Side-chain requirements for a nanobody against a ricin B lectin domain

The target is a ricin B lectin domain-containing protein from Rhizoctonia solani.

Target sequence: MSLEPGRYFIQSLKNSSYFAGTGPVPPVWPPYPAPLRLVEGFIKDIFEVKSDGDNKYTMRVRSLWVGHDGDANVKLVGQGGNPVTWSVESTNGEGQFRIKVPNSNKAWTVSSEGYYTPIQLEEENGTALQEWKIYPIE

Starting nanobody, numbered sequentially like the target: QVQLVQSGGGLVQAGGSLRLSCAASVRISSLINMGWYRQAPGKQRELVADIFSRGFTIYADSGKGRFTISRDNAKNTVYLQMNRLKPEDTAVYYCHARLSPDYRNSAWGQGTQVTVSS

Co-folded model of the target and the binder:
């Protein structure tokens, strides 16, 4: 199952209280780049998703690309950054996905418990720590 | 400025049911989403359920299968039906509305106590 272009919230399968977002950031222009973290549902970020073919996607949060700094952290890329493509693969549940660096086994992972801990890129391990529910807003 | 007025809640024995209501001062079909959160003493405020403008829903695991969020656009009201209540469900329940993609543009209801006795 592929994602349609559109706007989404992203929730951890491991803990239904955890959503993807940056947490509170200064309300400044230009938009503030920040790591993506586990956040409360009331401040979860909206991900603007577009297809890049073959289950690959670009994503934006508050006009910034969702990217990464090498092989460690998922983050919003600063102004002037290039789009980053993500592989989004269905898992065993409806609306459940693994999000990976293309051509890599590095996946979005809940590496630490607690609000505002960073979402990290780790080797695919087949666990709920690397599975996400992706909910259409529209 | 959006106002959310909650009703319902109270004391109930384990196994019982309650229905919470949250009336909005604006058309709820124009909001990004509305939802219910709860906070027990000494704990962080946590999601219970969300409902989106097109009716799609999100549930936290703690109430899945027992709780149902719904809405009535004509009455500008969102409901949380809570069945088979457990003492662990004891908390203050808050209605939340998100008005725009900026999460800072949101509103909270006043809160209502739900107490489940064993």
């Amino acid at each position: 199952m592929s994602l349609e272009p559109g706007r989404y919230f992203i929730q951890s399968l491991k803990n239904s209280s955890y959503f993807a977002g940056t947490g509170p950031v200064p309300p400044v222009w230009p938009p503030y780049p920040a790591p993506l973290r586990l956040v409360e549902g009331f401040i979860k970020d909206i991900f603007e998703v577009k297809s890049d073919g073959d289950n690959k996607y670009t994503m934006r949060v508050r006009s910034l690309w969702v990217g990464h700094d090498g092989d460690a952290n998922v983050k919003l890329v600063g102004q002037g950054g290039n789009p980053v493509t993500w592989s989004v693969e269905s898992t065993n549940g409806e609306g459940q996905f693994r999000i990976k660096v293309p051509n890599s086994n590095k996946a979005w992972t809940v590496s630490s418990e607690g609000y505002y801990t960073p979402i990290q890129l780790e080797e695919e391990n087949g666990t709920a720590l690397q599975e996400w529910k992706i909910y259409p807003i529209e | 400025q959006v106002q959310l007025v909650q009703s319902g809640g109270g004391l109930v024995q384990a196994g019982g049911s309650l229905r919470l209501s949250c009336a909005a001062s604006v058309r709820i079909s124009s909001l990004i989403n509305m939802g219910w959160y709860r906070q027990a003493p000494g704990k962080q405020r946590e999601l219970v359920a969300d409902i989106f403008s097109r009716g799609f829903t999100i549930y936290a695991d703690s109430g899945k299968g027992r709780f149902t969020i719904s809405r009535d656009n004509a009455k500008n009201t969102v409901y949380l039906q809570m069945n088979r209540l457990k003492p662990e469900d004891t908390a203050v329940y808050y209605c939340h509305a998100r008005l725009s993609p900026d999460y800072r543009n949101s509103a909270w209801g006043q809160g209502t106590q739900v107490t489940v006795s064993s």

None of these binders has been made or assayed, and all structures and binding effects are predictions.

The mutations Phe56→Asn and Pro101→Ser may render the binder more potent than the starting template. In CDR2, Phe56 lies against the target's Tyr135 and Pro136, whereas the amide of Asn56 hydrogen bonds to the Pro136 backbone, which may suit a polar partner. In CDR3, Ser101 keeps little of the proline's contact with target Ile46. The binder's Asn33 and Phe52 also gain packing on target Phe9 and Tyr135, respectively. Neither mutation can be credited alone, and both pass into the new template.

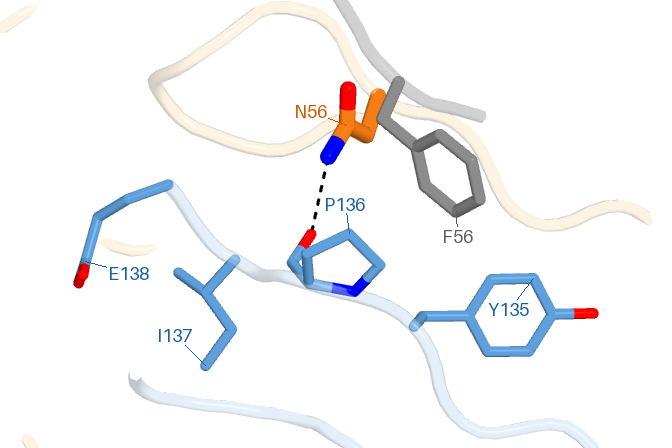
Phe56→Asn beside target Tyr135, Pro136, Ile137 and Glu138, with the old side chain gray, the new one orange and target residues blue. In every panel, a dashed line is a polar contact in that particular model; a bond that most other predictions lack is treated as absent in the text.

Against the target, the variant with Ile32→Thr, Asp50→Ser, Arg54→Lys and Ile58→Leu is predicted to perform far worse than the template. It has no reliable pose, so only the old contacts offer clues. Ile32 in CDR1 packs on target Ile46. In CDR2, Asp50 forms a salt bridge with target Lys44, Arg54 hydrogen bonds to the Glu138 backbone, and Ile58 rests on Phe19 and Tyr135. Serine cannot supply the charge for that bridge, a plausible cost among several. The template is unchanged.

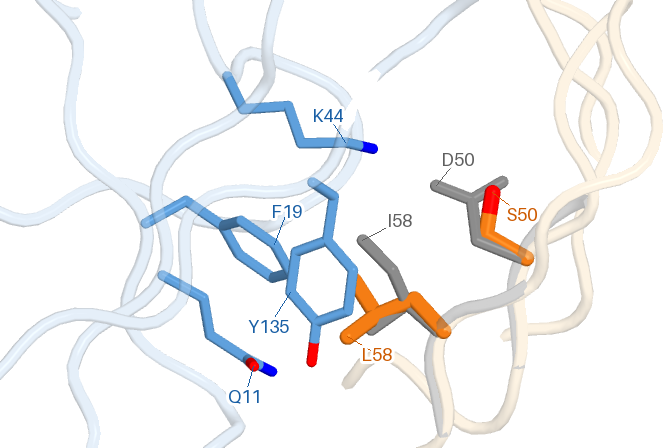
Ile58→Leu and Asp50→Ser laid onto the template's pose, with target Gln11, Phe19, Lys44 and Tyr135.

For the variant carrying Arg54→Tyr and Tyr59→Asn, predicted binding is much weaker than that of the template. The complex cannot be modelled with confidence. The binder's Tyr59 only grazes target Ser16, while Arg54 both packs on and hydrogen bonds to Glu138. Replacing a flexible cation with a rigid ring beside this acidic residue seems the likelier cause, although Tyr59 could support the binder's own fold. Neither mutation is kept.

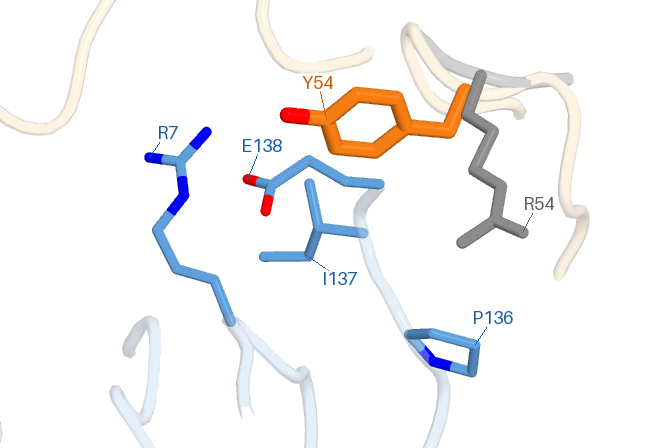
Arg54→Tyr placed in the template's pose, near target Arg7, Pro136, Ile137 and Glu138.

With Asn33→Leu, Asp50→Tyr, Ser53→Arg and Ile58→Arg, the binder is expected to hold the target far less firmly. No dependable pose emerges. In the template, Asn33 packs on target Phe9 and Ser53 skims Ile137. Tyrosine at binder position 50 forfeits the salt bridge to Lys44, and arginine at 58 would bring a charge to the aromatic surface of Phe19 and Tyr135. Either could be costly, and the template stands.

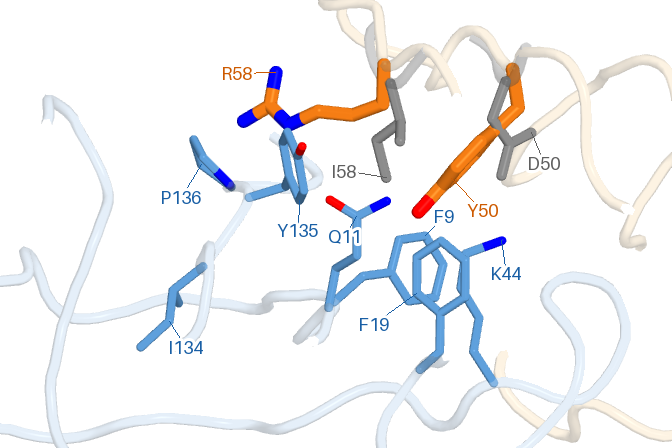
Ile58→Arg and Asp50→Tyr overlaid on the template's pose, with target residues including Phe9, Phe19, Lys44 and Tyr135.

Asp50→Thr and Arg54→Pro may render the binder far less potent than the template. Its placement on the target is uncertain. The mutations remove the charges facing target Lys44 and Glu138, and proline also restricts the CDR2 backbone and lacks an amide hydrogen to donate. The result is consistent with a need for these native side chains, without separating them, and both are retained.

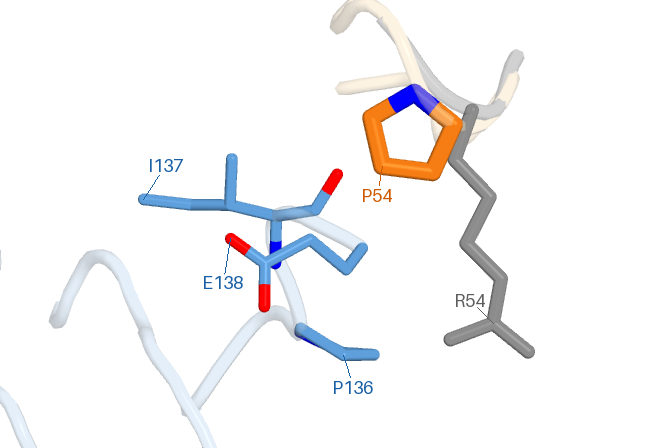
Arg54→Pro superimposed on the template's pose, beside target Pro136, Ile137 and Glu138.

The variant with Ile32→Val, Phe52→Leu, Ser53→Leu and Asn105→Asp performs better than the template in the predictions. Binder position 32 shifts from target Ile46 to Phe9 and Ile137. Leu52 keeps the phenylalanine's packing on Phe9 and Ile137 but gives up Tyr135. Whereas Ser53 hardly reaches Ile137, Leu53 packs on it and forms a backbone-to-backbone hydrogen bond with it. The binder's Arg54 gains a similar bond to Ile137 and packing on Pro136, and Arg98 now rests on Ile46. Position 105 in CDR3 makes no lasting contact in either form.

Aliphatic side chains appear to gather around this hydrophobic patch and may let the two backbones approach closely enough to pair. Their individual shares are unknown, and all four mutations enter the template.

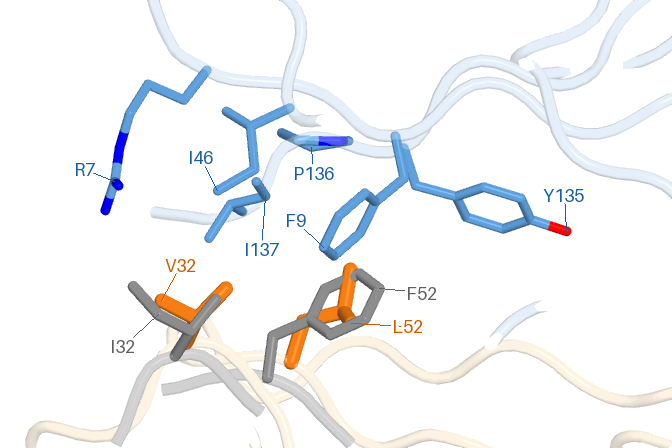
Phe52→Leu and Ile32→Val among target residues including Phe9, Ile46, Tyr135 and Ile137.

When Leu52→Tyr is combined with Tyr103→Phe, computed binding is far weaker than that of the template. Tyr52 still packs on target Phe9 but loses Ile137. The binder's Val32 parts from both residues, and Asn33 from Phe9. In CDR3, Phe103 rests on target Ile43 as the tyrosine does. The disruption thus centres on position 52, where the earlier phenylalanine was accommodated, so tyrosine's hydroxyl or the altered neighbours may matter more than the ring itself. The template is retained.

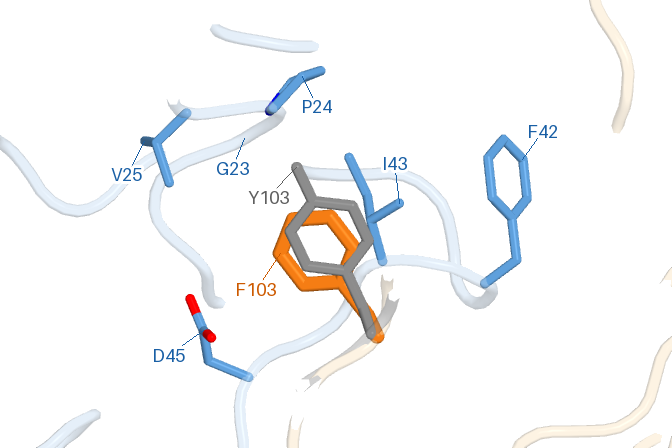
Tyr103→Phe with target residues including Pro24, Val25, Phe42 and Ile43.

With Arg54→His, Ile58→Leu, Tyr59→Leu and Arg98→Thr, the binder is predicted to hold the target much less firmly. No trustworthy pose is available. The mutations put at risk the contacts of Arg54 with target Pro136 through Glu138, the fit of Ile58 on Phe19 and Tyr135, and the hydrogen bond from Arg98 in CDR3 to the Lys44 backbone. Tyr59 has only marginal contact. Histidine and threonine lack arginine's reach, but no single cause can be assigned, and the variant is set aside.

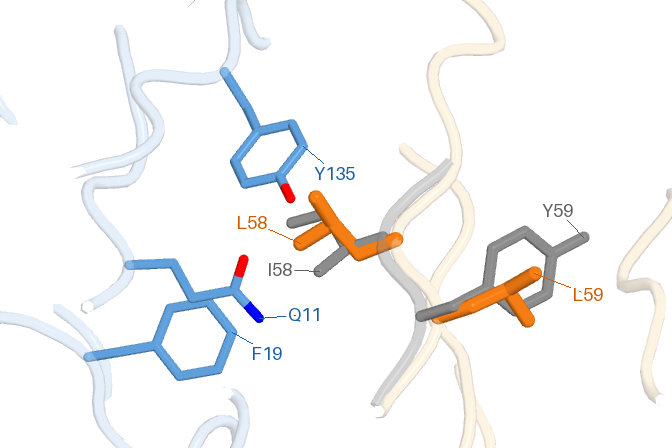
Ile58→Leu and Tyr59→Leu laid onto the template's pose, with target Gln11, Phe19 and Tyr135.

Val32→Tyr and Leu52→Tyr may leave the binder far less potent than the template. Tyr32 abandons target Phe9 and Ile137 to hydrogen bond with Arg7 and pack on Ile46. Tyr52 keeps Phe9 and hydrogen bonds to Lys44, but again loses Ile137. The binder's Asn33, Leu53 and Arg54 also lose packing on Phe9, Ile137 and Pro136, respectively. The new polar bonds apparently cannot compensate for the disturbed hydrophobic cluster, and the template stays.

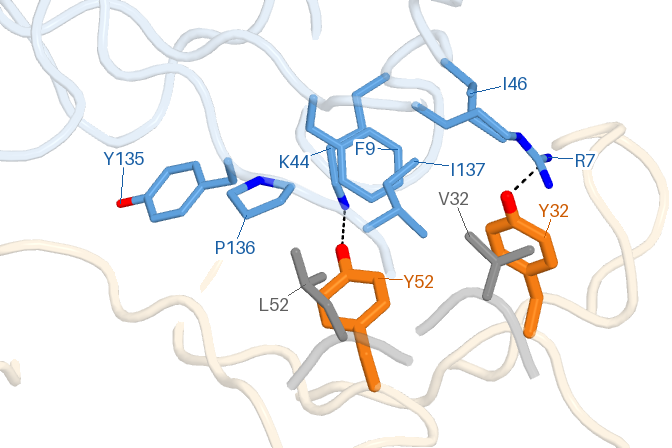
Leu52→Tyr and Val32→Tyr among target residues including Arg7, Phe9, Lys44, Ile46 and Ile137.

Against the target, the variant with Leu53→Met, Asn56→Lys, Thr57→Asn and Arg98→Tyr is expected to perform worse than the template. Met53 makes no stable contact, and the binder's Leu52 and Arg54 also release target Ile137. Lys56 trades the hydrogen bond to Pro136 for a salt bridge with target Glu94, while position 57 stays at the fringe of Tyr135. Tyr98 preserves the bond to the Lys44 backbone and exchanges Ile46 for packing and hydrogen bonding at Phe42, which the binder's Arg45 also meets. The loosening of CDR2 probably outweighs these gains, and none of the mutations is adopted.

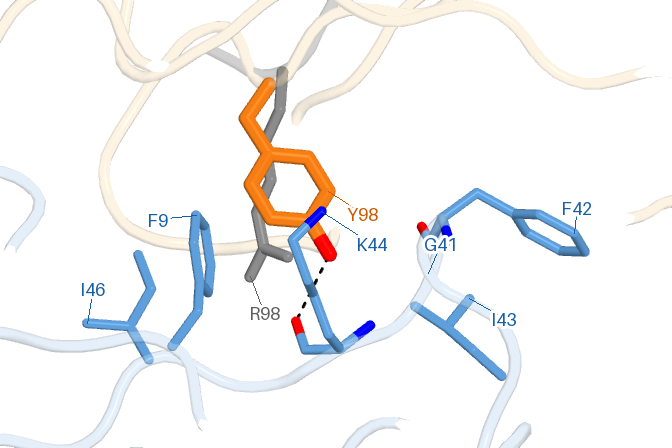
Arg98→Tyr with target residues including Phe42, Ile43, Lys44 and Ile46.

For the variant bearing Asn33→Tyr and Arg104→Thr, predicted binding is about on par with that of the template. Tyr33 keeps the packing on target Phe9, adds packing on Lys44, and hydrogen bonds to Lys44 and the Gly41 backbone. The binder's framework Tyr37 also bonds to Lys44. In CDR3, however, Thr104 loses the arginine's hydrogen bond to the Val25 backbone and most of its contact with Pro27, and Arg98 leaves Ile46. Gains and losses may cancel, and the template is not replaced.

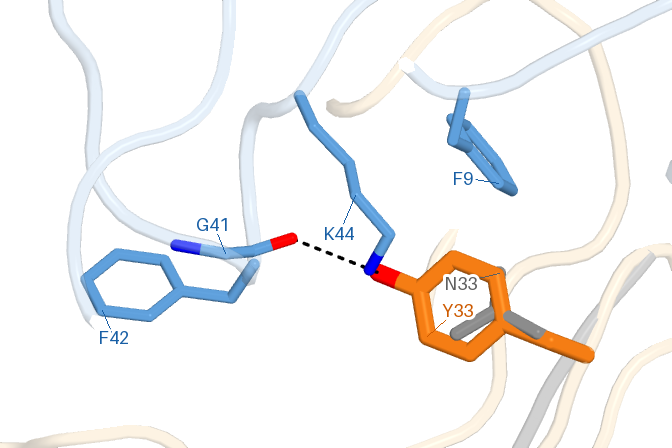
Asn33→Tyr beside target Phe9, Gly41, Phe42 and Lys44.

With Leu52→Pro and Arg54→Glu, the modelled binder holds the target far less firmly. Pro52 keeps target Ile137 but loses Phe9. Glu54 retains the backbone bond to Ile137, loses Pro136, and sets a negative charge against Glu138. In the binder, Val32 also leaves Phe9, Leu53 stops packing on Ile137, and Asn56 loses its bond to Pro136. Charge repulsion and a constrained loop could both contribute, and the template is kept.

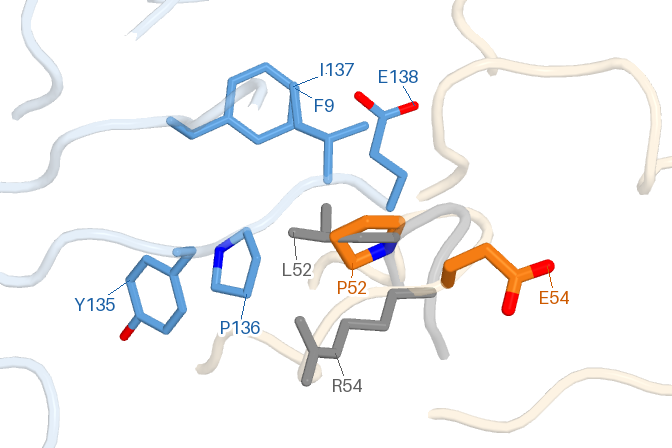
Arg54→Glu and Leu52→Pro with target Phe9 and Tyr135 through Glu138.

Leu52→Val and Arg104→Tyr may make the binder much less potent than the template. Val52 meets target Phe9 and Ile137 as leucine does. Tyr104 only brushes Pro24 and Val25, giving up the arginine's hydrogen bond and its packing on Pro27, while the binder's Tyr103 gains a bond to the Gly23 backbone. These contacts do not readily explain so large a decline, since the Thr104 variant also lacks that arginine. Both mutations are discarded.

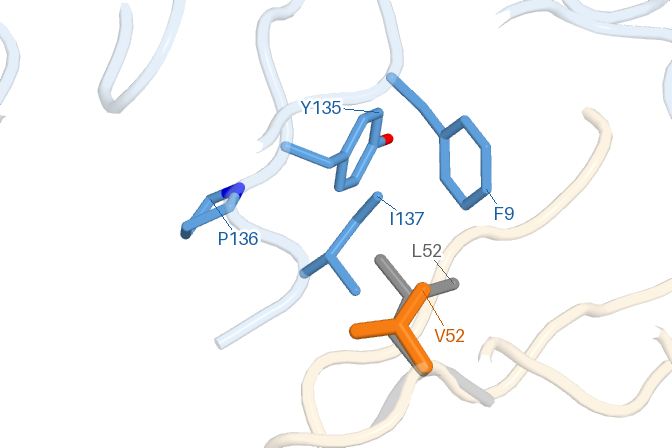
Leu52→Val beside target Phe9, Tyr135, Pro136 and Ile137.

The variant with Val32→Leu, Ile58→Met, Arg98→Phe and Ser101→Phe is computed to perform far worse than the template. It yields no convincing pose. Leucine adds bulk where Val32 meets target Phe9 and Ile137, and methionine replaces the branched side chain on Phe19 and Tyr135. Phe98 cannot reproduce a side-chain hydrogen bond to the Lys44 backbone, and Phe101 puts a ring where serine scarcely reaches Ile46. Greater hydrophobicity alone seems insufficient, and the template remains.

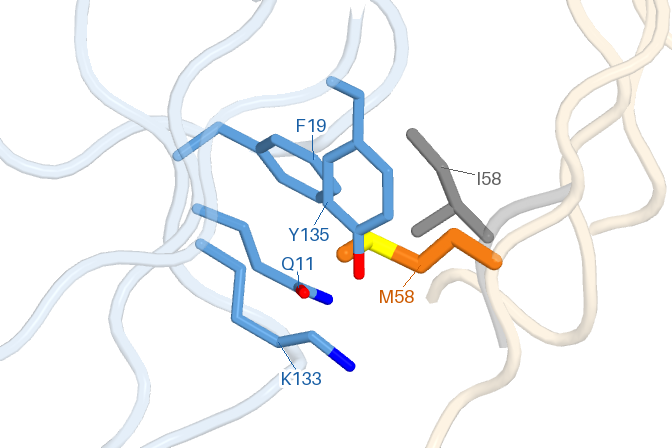
Ile58→Met placed in the template's pose, with target Gln11, Phe19, Lys133 and Tyr135.

For the CDR3 mutations His96→Gly, Ser100→Asn, Tyr103→Phe and Arg104→Lys, expected binding is far weaker than that of the template. Gly96 loses the histidine's packing on target Phe42, Phe103 leaves Ile43, and Lys104 engages neither Val25 nor Pro27. Position 100 remains marginal at Ile46. The binder's Tyr37 also loses its hydrogen bonds to the Gly41 and Phe42 backbone, and Arg98 its packing on Ile46. Removing the histidine ring may unseat the target loop around Phe42, though this mutation is not isolated. The template is unchanged.

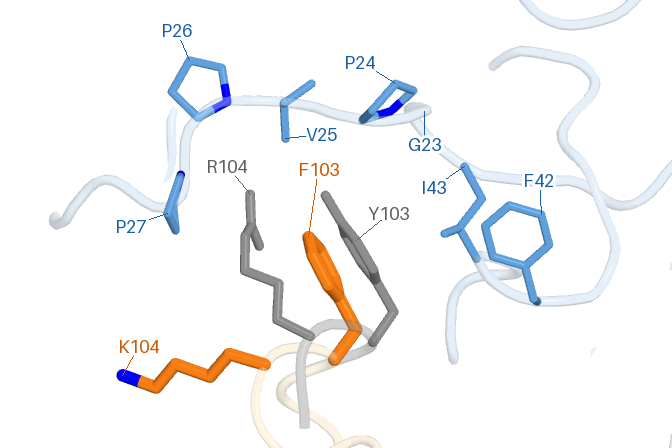
Tyr103→Phe and Arg104→Lys with target Gly23 through Pro27, Phe42 and Ile43.

The best design overall therefore carries Ile32→Val, Phe52→Leu, Ser53→Leu, Phe56→Asn, Pro101→Ser and Asn105→Asp. Its interface is modelled with confidence, and it is predicted to bind far better than the starting nanobody.

Final sequence: QVQLVQSGGGLVQAGGSLRLSCAASVRISSLVNMGWYRQAPGKQRELVADILLRGNTIYADSGKGRFTISRDNAKNTVYLQMNRLKPEDTAVYYCHARLSSDYRDSAWGQGTQVTVSS

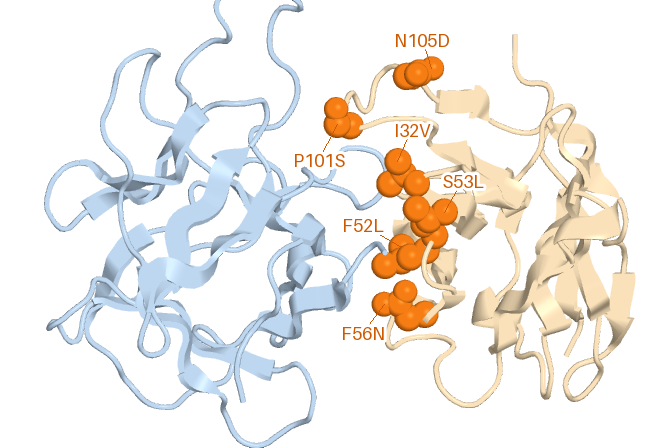
The final complex, with the target pale blue, the binder pale orange and side chains that differ from the start as orange spheres.

The predictions favor a binder that covers target Phe9 and Ile137 with aliphatic side chains, here Val32, Leu52 and Leu53, and pairs its CDR2 backbone with Ile137. Nearby, they favor a small polar residue such as Asn56 at the Pro136 backbone, Arg54 beside Glu138, the acidic Asp50 opposite Lys44, and the branched Ile58 on Phe19 and Tyr135. The target loop from Gly41 to Ile46 is held by the binder's Tyr37, His96, Tyr103 and Trp108, which supply rings for packing, and by backbone-directed hydrogen bonds from Tyr37 and Arg98. Binder position 33 appears to accept tyrosine, and Arg104 can give way to threonine in that setting.

The predictions argue against replacing Asp50, Arg54 or Ile58, placing tyrosine, proline or valine at position 52, and stripping the side chain from position 96, although each was examined only alongside other mutations. They also disfavor new hydrogen bonds or salt bridges gained at the expense of the packing around target Phe9 and Ile137.